# Antibody recognition of a barstar domain from Rhizobiaceae

A surface that combines exposed carboxylates with a run of glycines poses a chemical problem: the acids are costly to remove from water, and the glycines offer no side chains to grip. Here an antibody Fv was modelled against such a site on a barstar (barnase inhibitor) domain-containing protein from Rhizobiaceae. All structures and binding effects described were computed, not measured.

Target sequence: MGVGRGLWLSVTRDCRTGMTATALTIDCHAIGDMDAFWERYVQAVGPENCVHFGRNLDALWDALSGGGPGWPDVEHLVFQHSNALLEMPDGDGAFLLQRLGDMASRLVHMKLELA

Starting design: VH: QVQLVQSGAEVQKPGASVKVSCKASGYTFTDYYINWVRQATGQGLEWMGWMNFNSGYTGYAQKFQGRVTLTRNTSISTAYMELTSLRSEDTAVYYCATVGSEYGPIGRGLDYWGQGTLVTVSS VL: DIQLTQSPSSLSASVGDSVTITCRASQGIRKYLAWYQQRPGKVPEVLIYAASNLQSGVPSRFSGSGSGTDFTLTISSLQPEDVATYYCQKATNIPWTFGQGTRLEIK

Predicted starting complex, target first:
Amino acid sequence: MGVGRGLWLSVTRDCRTGMTATALTIDCHAIGDMDAFWERYVQAVGPENCVHFGRNLDALWDALSGGGPGWPDVEHLVFQHSNALLEMPDGDGAFLLQRLGDMASRLVHMKLELA
Amino acid sequence: QVQLVQSGAEVQKPGASVKVSCKASGYTFTDYYINWVRQATGQGLEWMGWMNFNSGYTGYAQKFQGRVTLTRNTSISTAYMELTSLRSEDTAVYYCATVGSEYGPIGRGLDYWGQGTLVTVSS
Amino acid sequence: DIQLTQSPSSLSASVGDSVTITCRASQGIRKYLAWYQQRPGKVPEVLIYAASNLQSGVPSRFSGSGSGTDFTLTISSLQPEDVATYYCQKATNIPWTFGQGTRLEIK
Repeated sequence: MGVGRGLWLSVTRDCRTGMTATALTIDCHAIGDMDAFWERYVQAVGPENCVHFGRNLDALWDALSGGGPGWPDVEHLVFQHSNALLEMPDGDGAFLLQRLGDMASRLVHMKLELA
Repeated sequence: QVQLVQSGAEVQKPGASVKVSCKASGYTFTDYYINWVRQATGQGLEWMGWMNFNSGYTGYAQKFQGRVTLTRNTSISTAYMELTSLRSEDTAVYYCATVGSEYGPIGRGLDYWGQGTLVTVSS
Repeated sequence: DIQLTQSPSSLSASVGDSVTITCRASQGIRKYLAWYQQRPGKVPEVLIYAASNLQSGVPSRFSGSGSGTDFTLTISSLQPEDVATYYCQKATNIPWTFGQGTRLEIK
């Protein structure tokens, strides 16, 4: 059972026998630049699932929509405290939020939430 | 209606390379994933890889990592599959295929298939 | 990588029979499985997507069920044109692995 933010709580059987986690929450506090954002994502999804992940927004789209490297294998992906991303310099956070919002509106097999 | 038209049959020697083309028409989606699947005579289907045609981002089956390269020319709506270091067991029909859903590929089947390209590798 | 194992590898049945083909994934893939029919000399065609949804234009005698690791394709009231090899496919993350196939013949 997970505890608090940034933990994956929708516990399912994890023995590769037919059930997987239903949700993944990524806490956006203290993300200072795009490299930190990608590192937080990779750690949340699991580095073993991100071996060829490109760490850019096109790669993220292909992971979420196409099952490419970086695929989180969840029904619900939540970026918690996502407005904290606006603290990134140079408008990078605003651009990131816009792109994530666009993805959220286009995904049908899973829910992407900016909370 | 989406159509996928592939280049013609190839005969190659072991150690050579082959490049098969797949021209797409009738697509109305902004993103689509071209998949490559092969089938040796009397054998099952084997997924090789896919490419997002717009971004050029690729993913490959581990068996083919390092030998297969997927590329495209967006101005003529054509995808390419190049397989290097050919062996006799690479003799197969090679198909390009894609999903016909505006909702993306997850959970979907490959709705549209090219006619297939026979590649024969013999010494 | 997740493997798909189909059962049986081949079967023979009569027109009008009902047949069931199974596909087992080595790890859970939720509902993200497709079923294909490949008639002799033809390219594969999708029958079922997302485990249970009938592809447009496919006869209602085809149906699919299952989730997680265990999936079933059922063909009711078999017709002569159903002679084919049937494949399941994982349609989640790459690789988009196919099952080994099930050859169906009509007696």

Numbering is sequential along each chain and follows no antibody scheme. The site ran from a target helix carrying D58, D62 and S65, through G66 to G68, to W71 and the acidic pair D73 and E75, with R106 to H109 alongside. Each trial made a substitution in the running best, initially the starting design, and was compared with it.

## Heavy-chain loops around the target helix

In trial 1, heavy-chain Y32L left predicted binding about the same and was not kept. Neither tyrosine nor leucine at this CDR-H1 position held a stable contact with the target, which probably explained the tolerance. Elsewhere, heavy-chain I106 gained packing against target W71, while heavy-chain D31 came near the like charge of target D62.

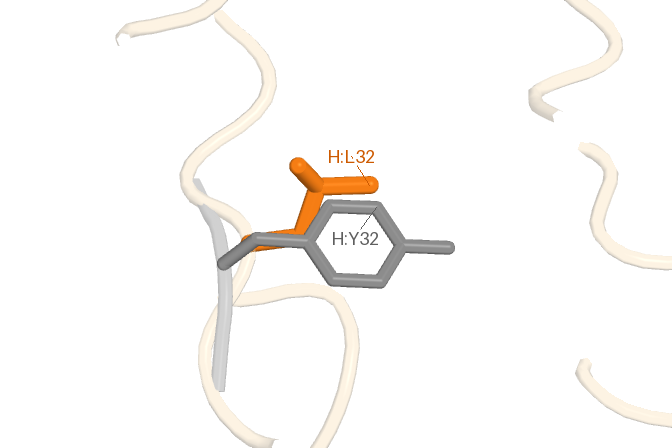
Heavy-chain Y32L, with the old side chain gray and the new one orange; target residues, blue in close-ups, were too distant to be drawn here. Only one of the repeated predictions is pictured each time, with dashes for its possible hydrogen bonds; the discussion ignores those that don't recur across predictions.

Trial 2, heavy-chain P105R, scored below the running best. The CDR-H3 proline had rested against target S65 and G66 at the end of the helix. Arginine still touched G66 and formed hydrogen bonds to the backbone of both residues, but target D62 lost its packing with heavy-chain Y33 and its hydrogen bond from heavy-chain S55. Accommodating the long side chain may have disturbed the neighbouring loops enough to outweigh the new bonds.

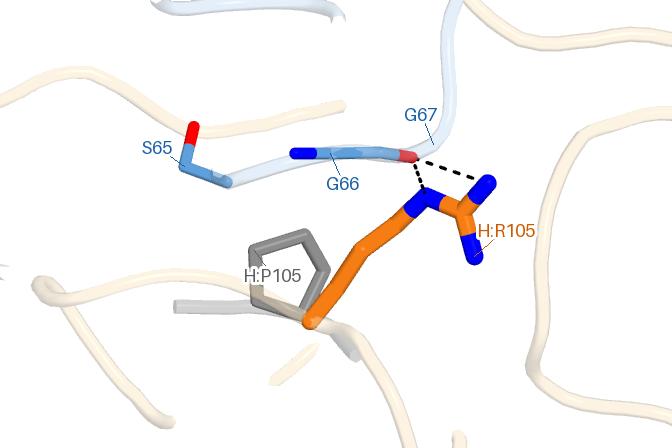
Heavy-chain P105R beside target S65, G66 and G67.

Heavy-chain Y33Q, in trial 3, was predicted to weaken binding greatly. This CDR-H1 tyrosine had hydrogen-bonded to target D62 and S65 while lying against D62 and G66. The variant could not be placed reliably, so its contacts were unknown. Glutamine can also form hydrogen bonds, but it probably could not replace a rigid ring that both covered the helix and positioned a hydroxyl.

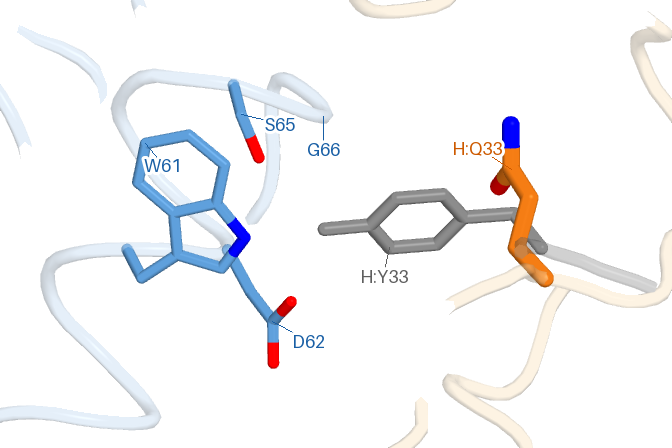
Heavy-chain Y33Q laid onto the earlier design's pose, with target W61, D62, S65 and G66.

Trial 4 introduced heavy-chain S55W and gave a large predicted loss. The small CDR-H2 serine had sat against target D58 and hydrogen-bonded to D62. With tryptophan, no dependable arrangement of the complex emerged. The substitution removed a hydroxyl suited to these carboxylates, and the bulky indole may have lacked room beside the helix.

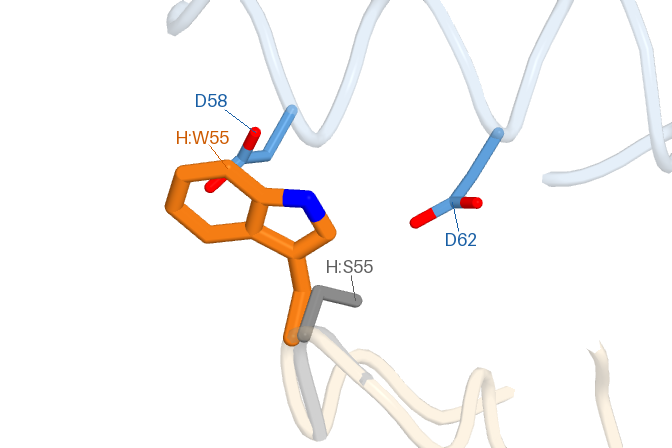
Heavy-chain S55W superimposed on the earlier design's pose, near target D58 and D62.

## CDR-L3 and the glycine-rich loop

With light-chain T92P, in trial 5, the modelled interaction became much weaker. Threonine had contacted target W71, whereas the proline variant had no well-defined binding geometry. Proline restricts the backbone and removes its amide hydrogen, so a distorted CDR-L3 was a plausible cause.

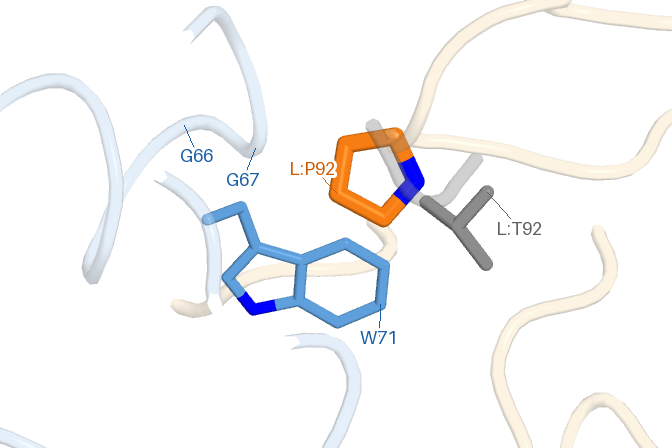
Light-chain T92P with target G66, G67 and W71.

In trial 6, light-chain I94S was far inferior by the score. Isoleucine had made a main-chain hydrogen bond with the backbone of target G67 and leaned on P69. The variant's position on the target was uncertain. Serine could in principle make the same backbone bond, which suggested that the branched hydrophobic side chain helped to hold the loop in place.

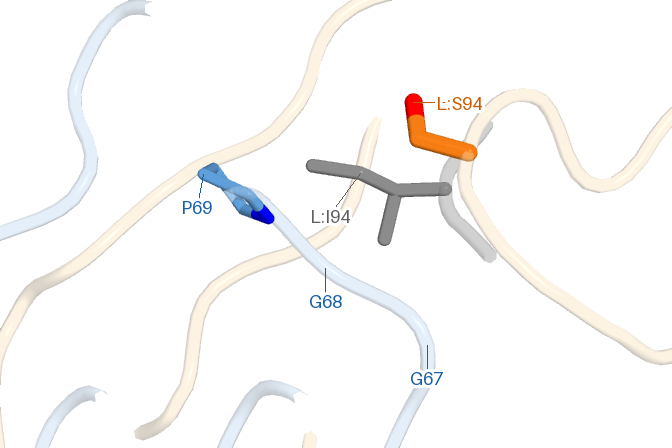
Light-chain I94S with target G67, G68 and P69.

## The helix face and its glycine end

Heavy-chain Y57L, in trial 7, was predicted to strengthen binding and became part of the running best. The CDR-H2 tyrosine had hydrogen-bonded to the backbone of target H52 and G54 and contacted A59 and D62. Leucine gave up those bonds but lay along D58, A59 and D62. Heavy-chain I106 also gained contact with target W71, while light-chain T92 and I94 lost their packing against target W71 and P69, respectively. A compact aliphatic group may have fitted the helix face better, and the hydroxyl's bonds may have offered little advantage over bonds to water.

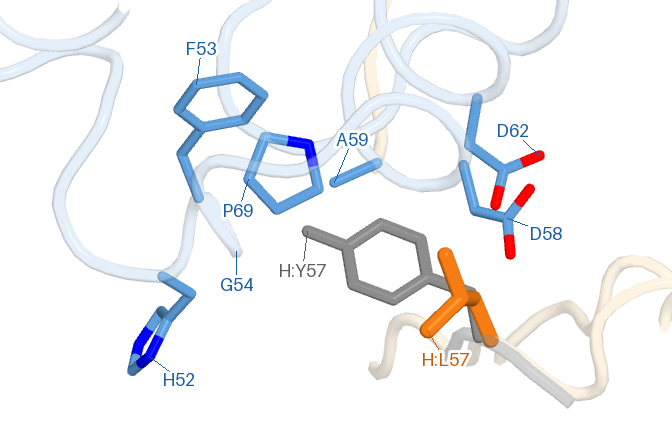
Heavy-chain Y57L among target H52, G54, D58, A59 and D62.

Trial 8, light-chain W96H, produced a predicted gain and was carried forward with heavy-chain Y57L. The CDR-L3 tryptophan had only grazed target G66, whereas histidine hydrogen-bonded to its backbone. Glycine leaves its main chain accessible, so a smaller polar ring plausibly made a better partner. Heavy-chain S55 traded its bond to target D62 for packing against D58, and light-chain T92 regained target W71. Packing was lost between heavy-chain Y33 and target G66, and between heavy-chain L57 and target D62.

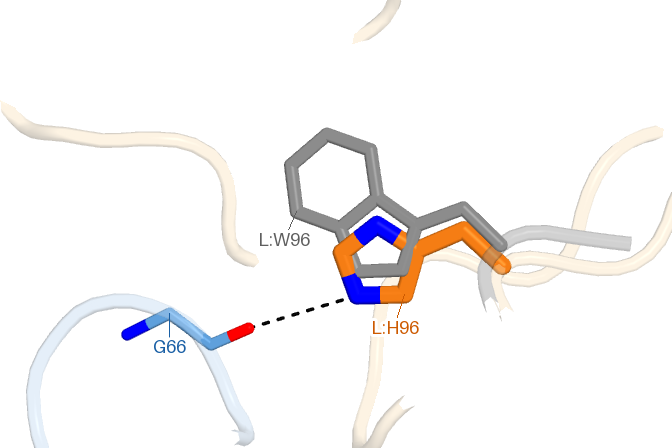
Light-chain W96H next to target G66.

In trial 9, heavy-chain Y33I scored below the running best and was discarded. Tyrosine's hydrogen bonds to target D62 and S65 disappeared, and isoleucine scarcely reached D62. Heavy-chain I106 gained a backbone bond to target S65, but heavy-chain P105 and light-chain T92 lost their packing against target S65 and W71, respectively. Together with Y33Q, this suggested that the position needed both the ring's reach and its polar tip.

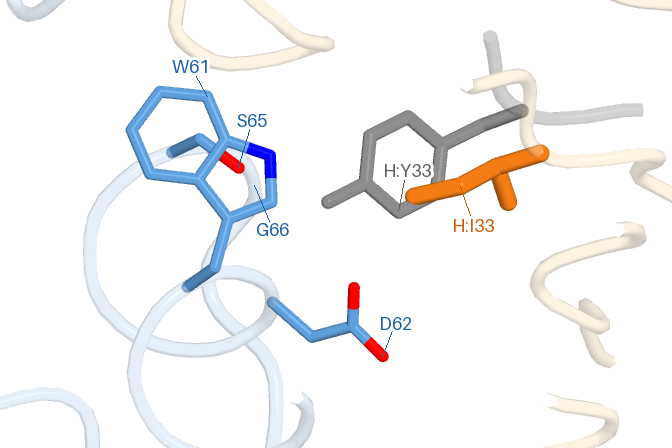
Heavy-chain Y33I facing target W61, D62, S65 and G66.

## CDR-H3 and CDR-L3 from target S65 to W71

A large predicted loss followed light-chain N93D in trial 10. Asparagine had nestled against target G67 and W71, and the aspartate variant yielded no trustworthy pose. Because the two side chains are nearly the same shape, the likely causes were the lost amide donor and the added negative charge, which would be costly to bury against an already acidic target.

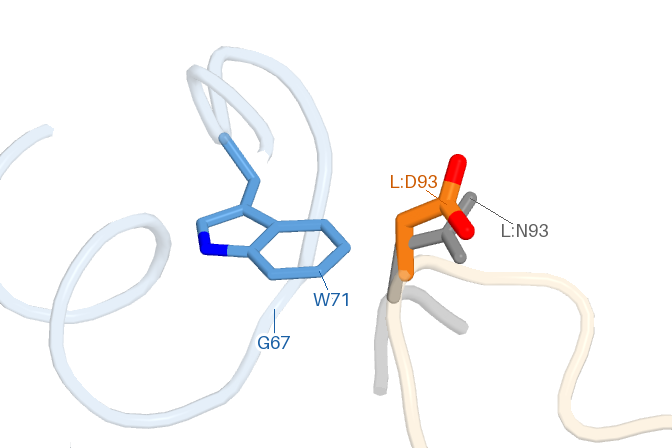
Light-chain N93D beside target G67 and W71.

Heavy-chain P105A, in trial 11, was superior by the score and joined the running best. Proline's packing against target S65 and G66 gave way to a backbone-to-backbone hydrogen bond with S65, and neighbouring heavy-chain I106 formed one too. Heavy-chain Y33 and Y103 gained packing against target G66 and R106, respectively, while light-chain R30 lost its bond to the backbone of target A21. Replacing proline frees an amide hydrogen, but arginine had also bonded to S65 and had scored lower. The benefit therefore seemed to require a small side chain as well.

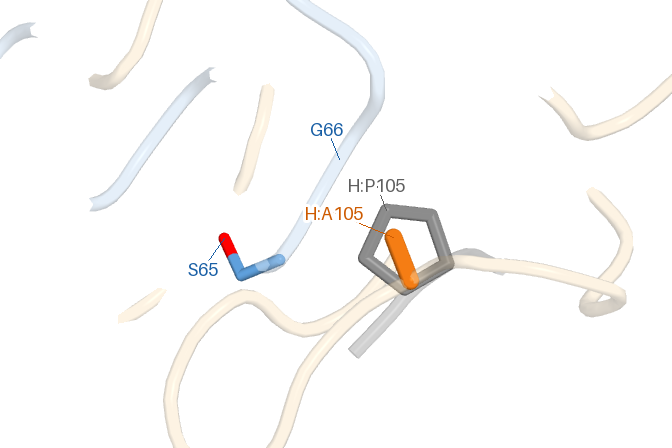
Heavy-chain P105A with target S65 and G66.

Trial 12, light-chain T92K, weakened the modelled interaction and was not retained. In the running best, threonine only brushed target G66, G67 and W71. Lysine lay against W71 and formed a salt bridge with target D73, and heavy-chain Y103 gained a backbone bond to target V108. However, light-chain Y32 lost both its hydrogen bond and its packing with target H109. The new charge pair apparently did not repay that loss.

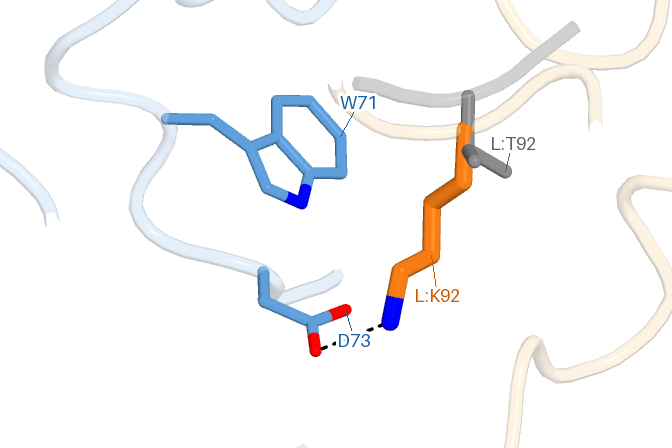
Light-chain T92K with target W71 and D73.

In trial 13, heavy-chain I106H scored far below the running best. Besides its backbone bond to target S65, the isoleucine had fitted among target S65, G66, W71 and H109. The histidine variant could not be positioned with confidence. A flat, polar ring was probably a poor match for a recess that had held a branched hydrocarbon.

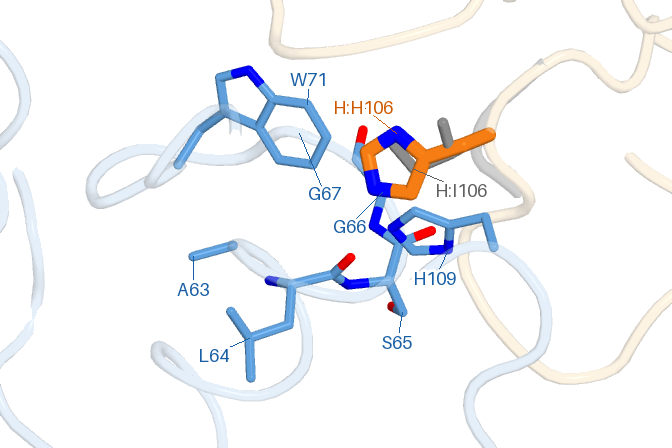
Heavy-chain I106H laid onto the earlier design's pose, among target S65, G66, W71 and H109.

Heavy-chain I106L, in trial 14, was predicted to weaken binding sharply. Leucine kept the backbone bond to target S65 and the contacts with G66 and W71, but no longer packed against S65 or H109. Light-chain Y32 also lost its packing with target H109, although heavy-chain Y103 gained a backbone bond to target V108. Since leucine is an isomer of isoleucine, the result suggested that the position of the branch mattered and that hydrophobicity alone was insufficient.

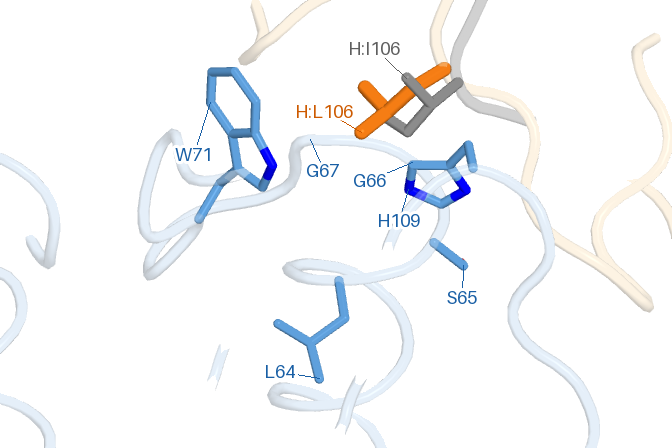
Heavy-chain I106L among target S65, G66, W71 and H109.

## The interface as a whole

The best design combined heavy-chain Y57L/P105A with light-chain W96H. It scored far above the starting design, and its interface was predicted with confidence.

Final design: VH: QVQLVQSGAEVQKPGASVKVSCKASGYTFTDYYINWVRQATGQGLEWMGWMNFNSGLTGYAQKFQGRVTLTRNTSISTAYMELTSLRSEDTAVYYCATVGSEYGAIGRGLDYWGQGTLVTVSS VL: DIQLTQSPSSLSASVGDSVTITCRASQGIRKYLAWYQQRPGKVPEVLIYAASNLQSGVPSRFSGSGSGTDFTLTISSLQPEDVATYYCQKATNIPHTFGQGTRLEIK

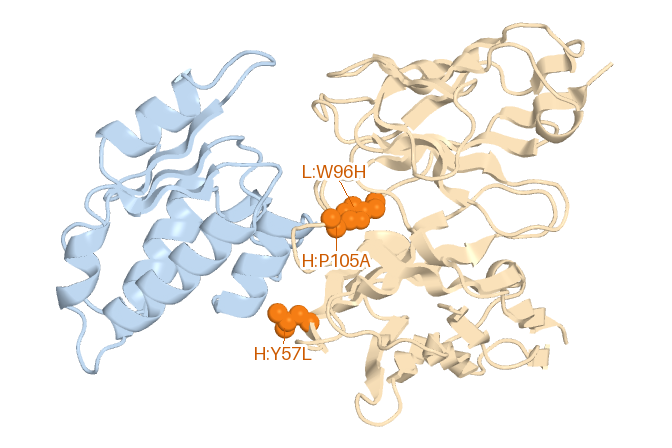
The final complex, with the target pale blue, the binder pale orange and the side chains changed from the start shown as orange spheres.

The predictions favored a binder that paired with the target's exposed backbone. Heavy-chain A105 and I106 bonded to the main chain of target S65, and light-chain H96, I94 and Y32 to that of target G66, G67 and H109, respectively. The target's acids had polar partners: heavy-chain Y33 and N52 for D62, and light-chain R30 for D73 and E75. Heavy-chain N52 and light-chain R30 and Y32 were never varied, so their importance was inferred from contacts alone.

In the heavy chain, the favored side chains were tyrosine at 33, a small polar residue at 55, a compact aliphatic one at 57, a small non-proline one at 105 and specifically isoleucine at 106. In the light chain, they were threonine at 92, a neutral amide at 93, a branched hydrophobe at 94 and a modest hydrogen-bonding ring at 96. The predictions argued against bulk at heavy-chain 55 or 105, proline or lysine at light-chain 92, negative charge at light-chain 93, and new contacts made at the expense of those around target H109.